# Mutational analysis of a nanobody designed against DNA polymerase III subunit chi

The target is bacterial DNA polymerase III subunit chi: MAEVDFYVLEGDPPPDPQQFVCRLLDTVHRRGGEVHVHVADEAAAHALDARLWSFSAGSFVPHRLVGMPGRAPVWIGWQPPAQPGEVLLNLADEVPHFFSGFRRVLELVPADPPGRDRARARYRFYRERGYPLRQHTFGGGA

The starting nanobody, numbered sequentially rather than by an antibody scheme, is: DVQLQASGGGSVQAGGSLRLSCVASQNISSFKMMGWYRQVPGSQRERVALIYKKYPFYAGSVEGRFTISRDNAKNSIYLQMNNLKPEDSAVYYCRAERDSGYWGQGTQVTVSS

Predicted complex (target, then binder):
Amino acid sequence: MAEVDFYVLEGDPPPDPQQFVCRLLDTVHRRGGEVHVHVADEAAAHALDARLWSFSAGSFVPHRLVGMPGRAPVWIGWQPPAQPGEVLLNLADEVPHFFSGFRRVLELVPADPPGRDRARARYRFYRERGYPLRQHTFGGGA
Amino acid sequence: DVQLQASGGGSVQAGGSLRLSCVASQNISSFKMMGWYRQVPGSQRERVALIYKKYPFYAGSVEGRFTISRDNAKNSIYLQMNNLKPEDSAVYYCRAERDSGYWGQGTQVTVSS
């Protein structure tokens, strides 16, 4: 059964979501994990690809778009992956149908009210189905 | 204490080629990530090419023209730079990463039009 972690961004100003995602992926992959990142569409995938390339002068998260040749610990796609995996980072608005093929699901709660409303719906989805849920709050230092 | 020695820079006309070398003081098989960065005066260092284990990654501006490789027996990584352009002019630095990052001294590449 997948374990679900919600990362809640808050504060004034709250952390930048794209920068937070890059740092989270850096942390997860350095601990030896492979991550599938699910985004809403192709444009979002290319934006994250570009941001991961440049988010830190000293750190690089090895990453590839799904469908590109080679290997990487971080894959970015906007369609169902061909294989189940270890870690899914969901950056789409809804819970993807394939989420249960992953051992861990990472969810982001942005600070804006519409984003929080969508995240509450995703939280309810997991809670109503009895998935283990953990919550982590970040803010005030971004 | 990892030391990195970069070499192979120089002056070349546009369209030419250069090969950069970076020799490490320790066995490079222990580094998951090694690669090349470049910097022009007044700008931040930018990532050019990296090798993660055996898999290369390139900035879009150099893909197809530059090739990164590693030779564990010579304790070295290389950057083959073909079809050089004036905008490739910069100081090139090698970097190796294990738990923390180690930088080499730079080698100047100058491409004239």

All structures and effects on binding are computed, not measured.

## 1. Y55W

Binder Y55, in CDR2, rests against target loop residue R71. Predicted binding improves after Y55W, and this variant becomes the reference, the design on which further mutations are made and judged. W55 keeps the R71 contact and also reaches target A72 and P73, so the larger ring probably helps by covering more of the loop.

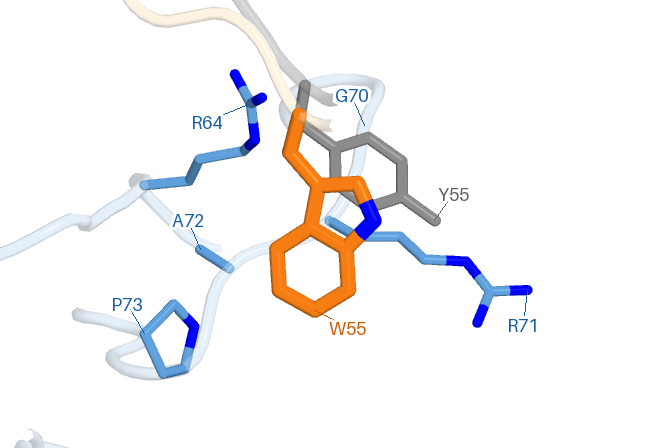
Y55W near target R64 and G70 to P73, with the old side chain gray, the new one orange and target residues blue. The close-ups each come from a single predicted structure, whose polar contacts are dashed; the text follows the consensus of the predictions, so the two can differ.

## 2. Y52F+F57I

In CDR2, Y52 touches target H29, P62 and P73, while F57 lies among target W53, F60, P62, H63, R64 and A72. The double mutant is predicted to bind far more weakly than the reference and is discarded. It cannot be placed reliably on the target. Losing the broad ring at 57 is a plausible cause, but this step does not separate the mutations.

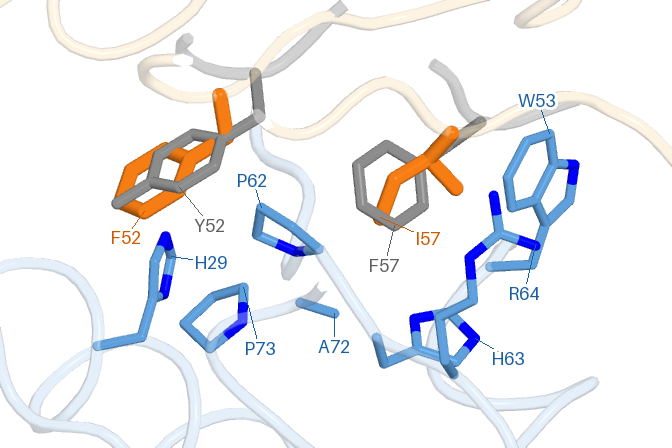
Y52F+F57I with target H29, W53, P62, H63, R64, A72 and P73.

## 3. Y52Q+E97W

This step replaces Y52, which meets target H29, P62 and P73, and CDR3 residue E97, which forms a salt bridge with target R30. The pair is computed to be highly unfavorable for binding, so the reference stands. No dependable binding geometry emerges. The loss of a ring, the exchange of a charge for bulk, or both may be responsible.

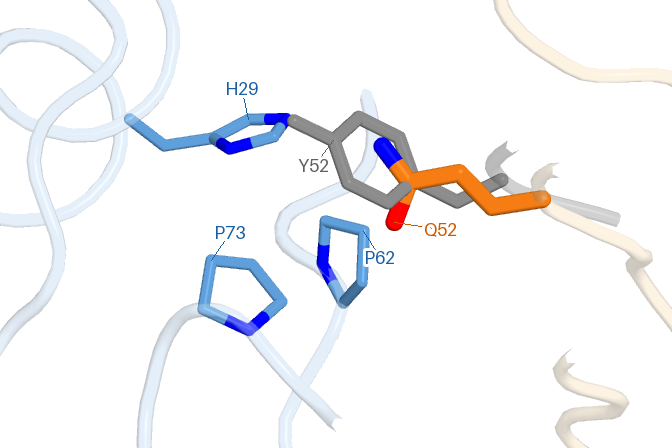
Y52Q beside target H29, P62 and P73.

## 4. M33Y

M33, in CDR1, lies against target loop residues F60 and P62. Given M33Y, predicted binding drops, and the reference is unchanged. Y33 retains both contacts and adds a hydrogen bond to target H29, but binder W55 loses touch with target A72 and P73. That loss may outweigh the new bond.

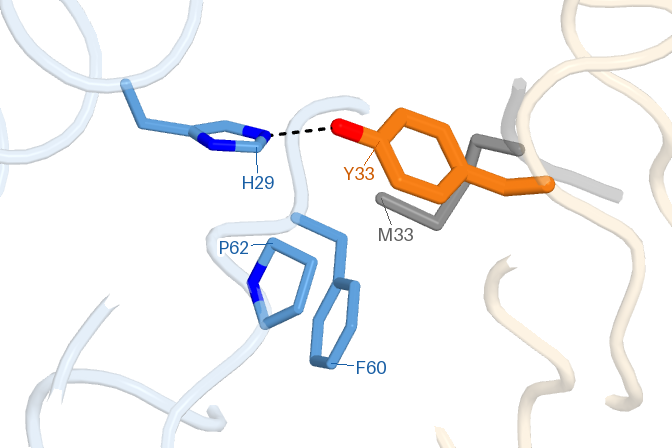
M33Y with target H29, F60 and P62.

## 5. Y58P+A59I

Both CDR2 positions adjoin W53 on a target helix: Y58 grazes it and A59 sits against it. Modelled binding is sharply reduced after Y58P+A59I, and neither mutation is kept. The complex is too uncertain to assign contacts. Proline may distort the backbone, or isoleucine may crowd W53.

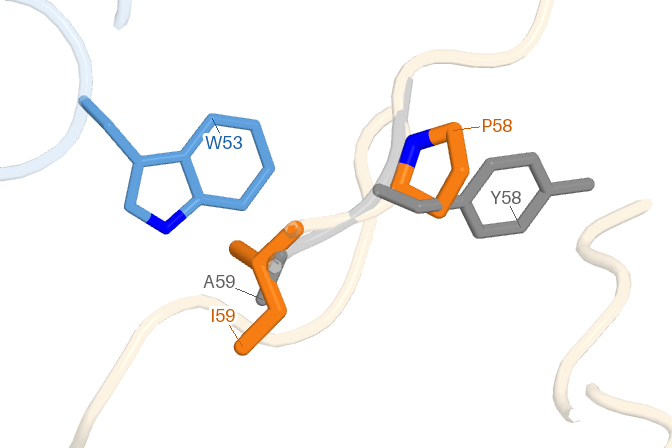
Y58P+A59I near target W53, with the variant superimposed on the reference pose.

## 6. F57M+E97D

Binder F57 spans target W53, F60, P62 to R64 and A72, and binder E97 pairs with target R30. With F57M+E97D, the binder is expected to bind much more weakly than the reference, which is retained.

M57 keeps only W53, P62 and H63, and the shorter D97 has no stable partner. Binder W55 also loses target A72 and P73. New contacts from binder L50, Y52 and W55 to target P62, A72 and G70, respectively, apparently fail to compensate.

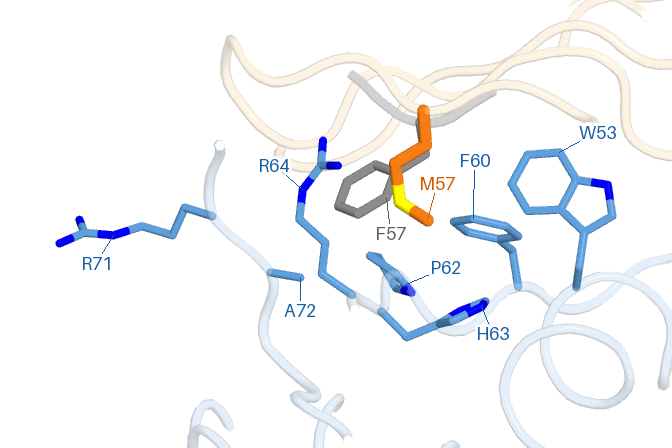
F57M among target W53, F60, P62, H63, R64, R71 and A72.

## 7. L50I+G101A

L50, in CDR2, contacts target F60, whereas G101, in CDR3, makes no lasting contact. L50I+G101A is predicted to be favorable for binding, and both mutations join W55 in the reference. I50 still meets F60, A101 stays off the target, and binder F57 loses its contact with target W53. These contacts do not explain the gain, and neither mutation can be credited alone.

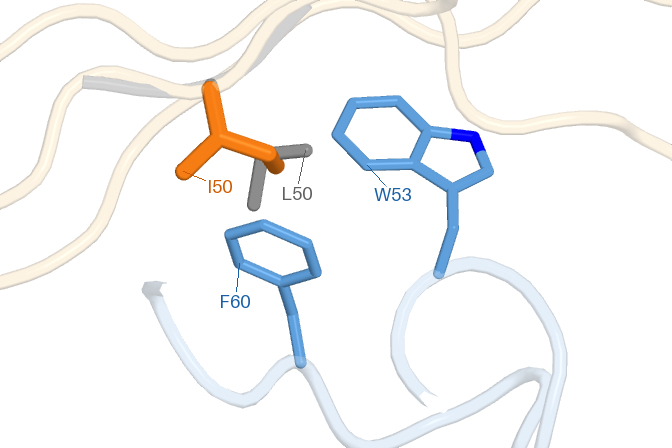
L50I beside target W53 and F60.

## 8. M33Y+W55E

In the current reference, M33 touches only target F60, and W55 covers target R71, A72 and P73. Given M33Y+W55E, predicted binding rises, and the variant becomes the reference.

E55 forms a salt bridge with target R64, lies against G70 and R71, and hydrogen-bonds to the R71 backbone. Y33 hydrogen-bonds to target H29 and contacts F60 and P62. Target W53 regains its contact with binder F57 and gains a hydrogen bond with the backbone of binder R47.

Because M33Y alone is unfavorable in step 4, its effect may depend on context. Glutamate, held by polar bonds, may not need the A72 and P73 packing that tryptophan loses there. The background also differs by L50I+G101A, so the comparison is indirect.

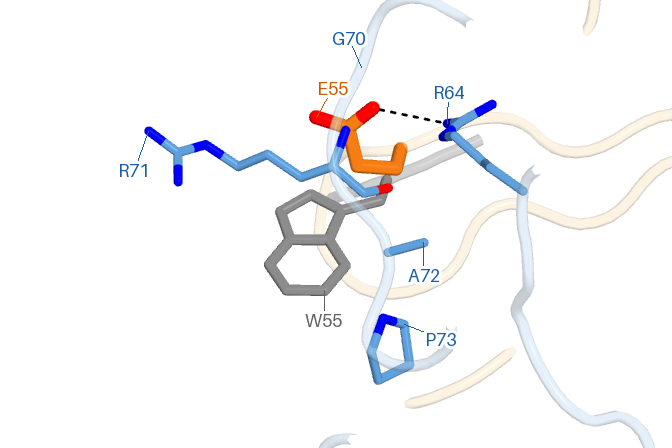
W55E with target R64, G70, R71, A72 and P73.

## 9. Y33W+E97Q

Y33 bonds to target H29 and rests on F60 and P62, while binder E97 now only brushes target G58. Computed binding is about the same after Y33W+E97Q, and the pair is not adopted. W33 touches only F60, Q97 has no consistent contact, and binder R95 gains a hydrogen bond to the backbone of target A57. Either this gain offsets the losses, or the lost contacts contribute little.

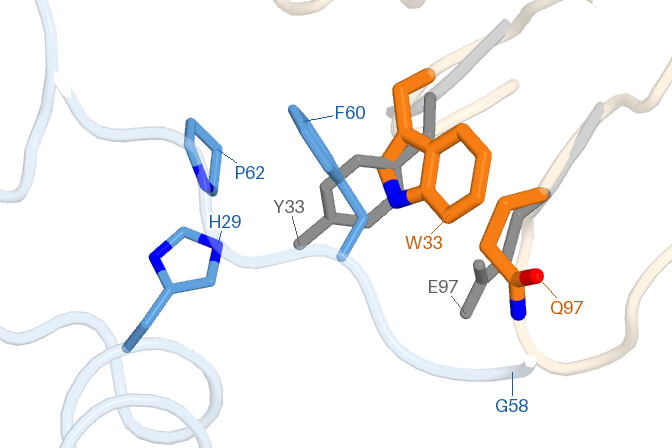
Y33W+E97Q near target H29, G58, F60 and P62.

## 10. E55H+F57Y

E55 engages target R64, G70 and R71, and F57 occupies the neighboring target patch around P62. The double mutant is predicted to bind more weakly than the reference and is set aside. H55 only skims R64 and R71. Y57 keeps most of the ring's packing, losing A72 but hydrogen-bonding to the R71 backbone. The missing salt bridge is a likely cost, although the added hydroxyl could also contribute.

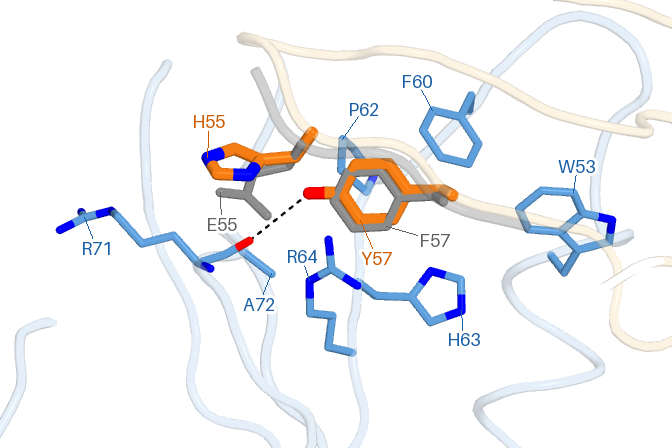
E55H+F57Y with target W53, F60, P62, H63, R64, R71 and A72.

## 11. F57M+Y58I

F57 contacts target W53, F60, P62 to R64 and A72, whereas binder Y58 scarcely reaches W53. F57M+Y58I is modelled as strongly unfavorable for binding and is not carried forward.

M57 loses H63, R64 and A72, and I58 remains peripheral. Binder Y33 and Y52 both lose target H29, and Y33 also loses P62. Together with step 6, this suggests that flexible methionine cannot replace the flat ring, though neither step tests F57M alone.

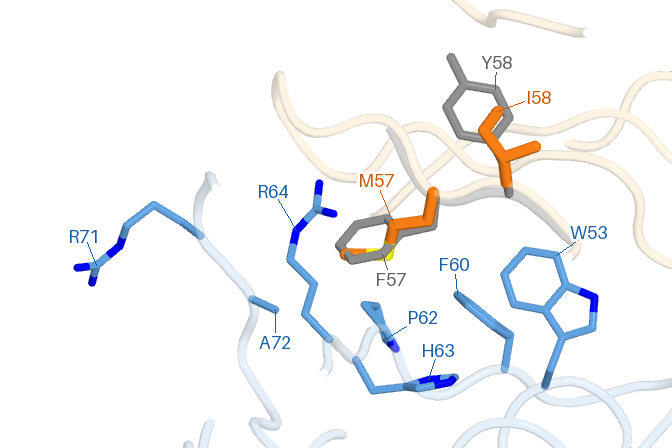
F57M+Y58I among target W53, F60, P62, H63, R64, R71 and A72.

## 12. Y52R

The Y52 ring lies against target H29, P62 and P73. Given Y52R, expected binding falls, so tyrosine stays. R52 keeps both proline contacts but loses H29. An aromatic face probably fits this cluster of rings better than a flexible, charged chain does.

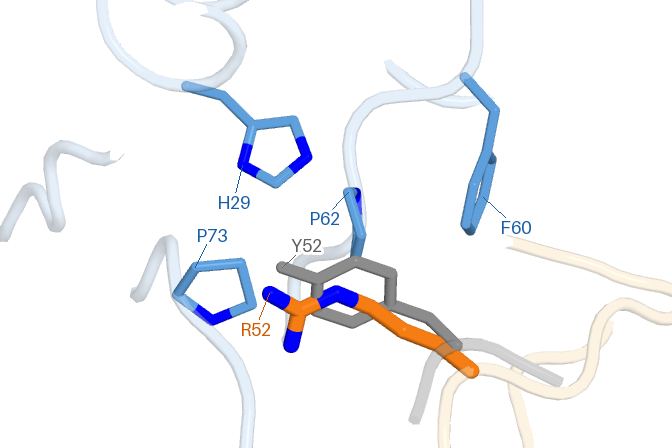
Y52R with target H29, F60, P62 and P73.

## 13. Y52F+A59V

This step removes the hydroxyl from Y52, beside target H29, P62 and P73, and enlarges binder A59, beside target W53. Predicted binding is essentially unchanged, and the reference is kept. F52 and V59 preserve those contacts, suggesting that the hydroxyl is dispensable and that valine fits. This also makes F57I the likelier cause of the loss in step 2.

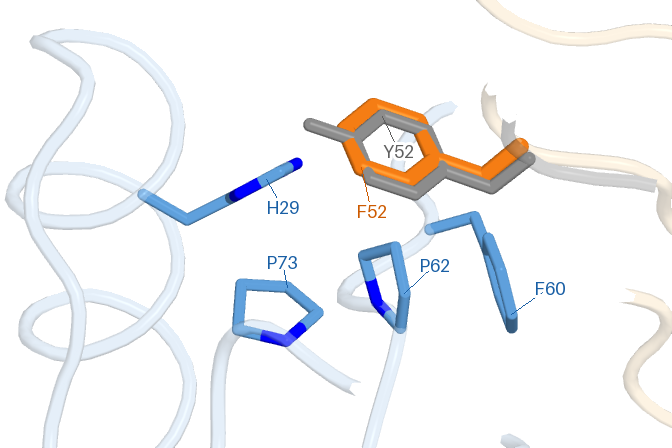
Y52F beside target H29, F60, P62 and P73.

## 14. Y52H+F57W

Two binder rings change: Y52, against target H29, P62 and P73, and F57, against the patch that includes target strand residues H63 and R64. This binder is computed to bind far more weakly than the reference and is discarded. H52 holds no stable contact. W57 keeps most partners, exchanging its packing against H63 for a hydrogen bond to that residue's backbone. Histidine may be too small and polar, or the bulkier tryptophan may shift CDR2.

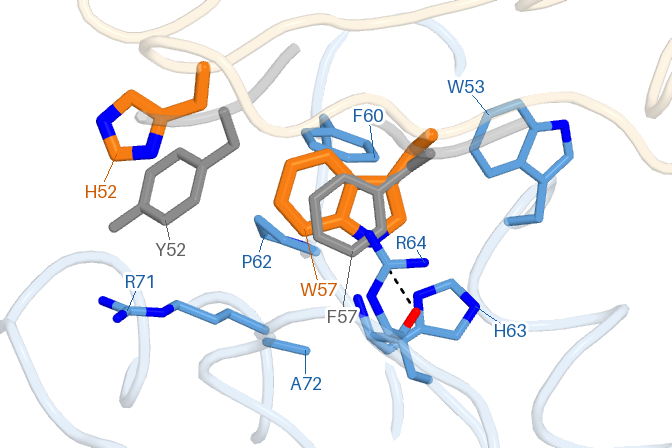
Y52H+F57W near target W53, F60, P62, H63, R64, R71 and A72.

## 15. A59F

The methyl group of binder A59 sits against target W53. A59F is predicted to be highly unfavorable for binding, and alanine is retained. The variant has no trustworthy placement on the target. Limited space is the likely reason, consistent with the tolerated valine in step 13 and the loss accompanying isoleucine in step 5.

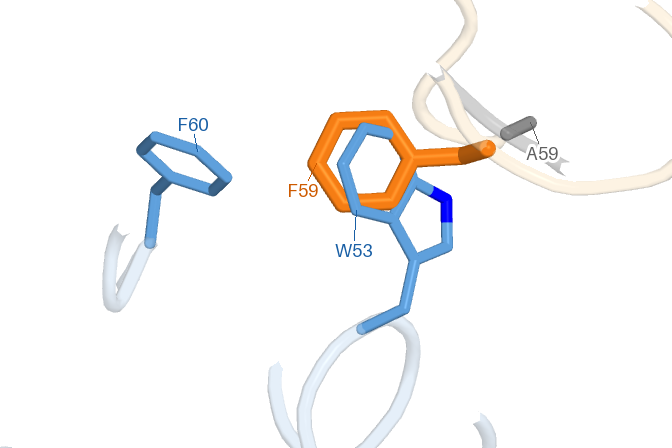
A59F near target W53 and F60, with the variant superimposed on the reference pose.

## Final design and predicted preferences

The best design is the reference from step 8, which carries M33Y+L50I+Y55E+G101A relative to the start. Its interface is modelled with confidence, and it is predicted to bind far better than the starting nanobody.

Its sequence is: DVQLQASGGGSVQAGGSLRLSCVASQNISSFKYMGWYRQVPGSQRERVAIIYKKEPFYAGSVEGRFTISRDNAKNSIYLQMNNLKPEDSAVYYCRAERDSAYWGQGTQVTVSS

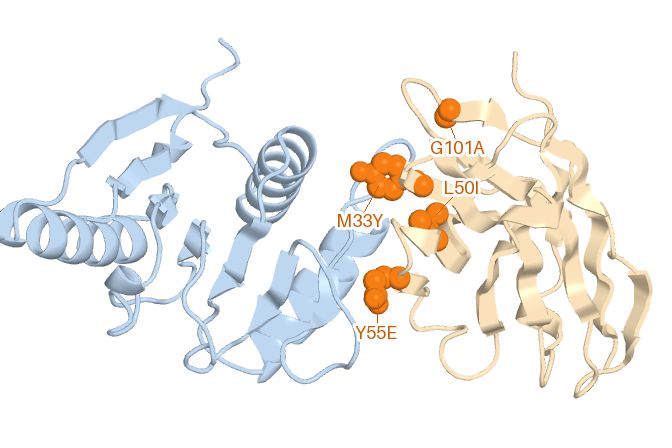
The final complex, with the target pale blue, the binder pale orange and side chains that differ from the start as orange spheres.

The predictions favor a binder that covers target W53, F60 and P62 with closely fitting nonpolar groups, mainly from CDR2. Phenylalanine at binder position 57 appears central: every variant replacing it fares worse, although each carries a second mutation. Around it, the favored residues are tyrosine or phenylalanine at 52, an aliphatic side chain such as isoleucine at 50, and alanine or valine at 59.

Polar contacts border this patch. The predictions favor glutamate at 55, facing target R64 and R71, combined with tyrosine or possibly tryptophan at 33. Binder R47, in the framework, hydrogen-bonds to the target backbone at W53, S56 and S59, and binder R95 does so at G58. The backbone of binder P56 bonds to target R64. These three binder positions are never mutated, so their importance is inferred from contacts alone.

The predictions argue against a bulky residue at 59, arginine at 52, and tyrosine at 33 alongside tryptophan at 55. Less directly, the paired mutations also argue against glutamine or histidine at 52, histidine at 55 and proline at 58.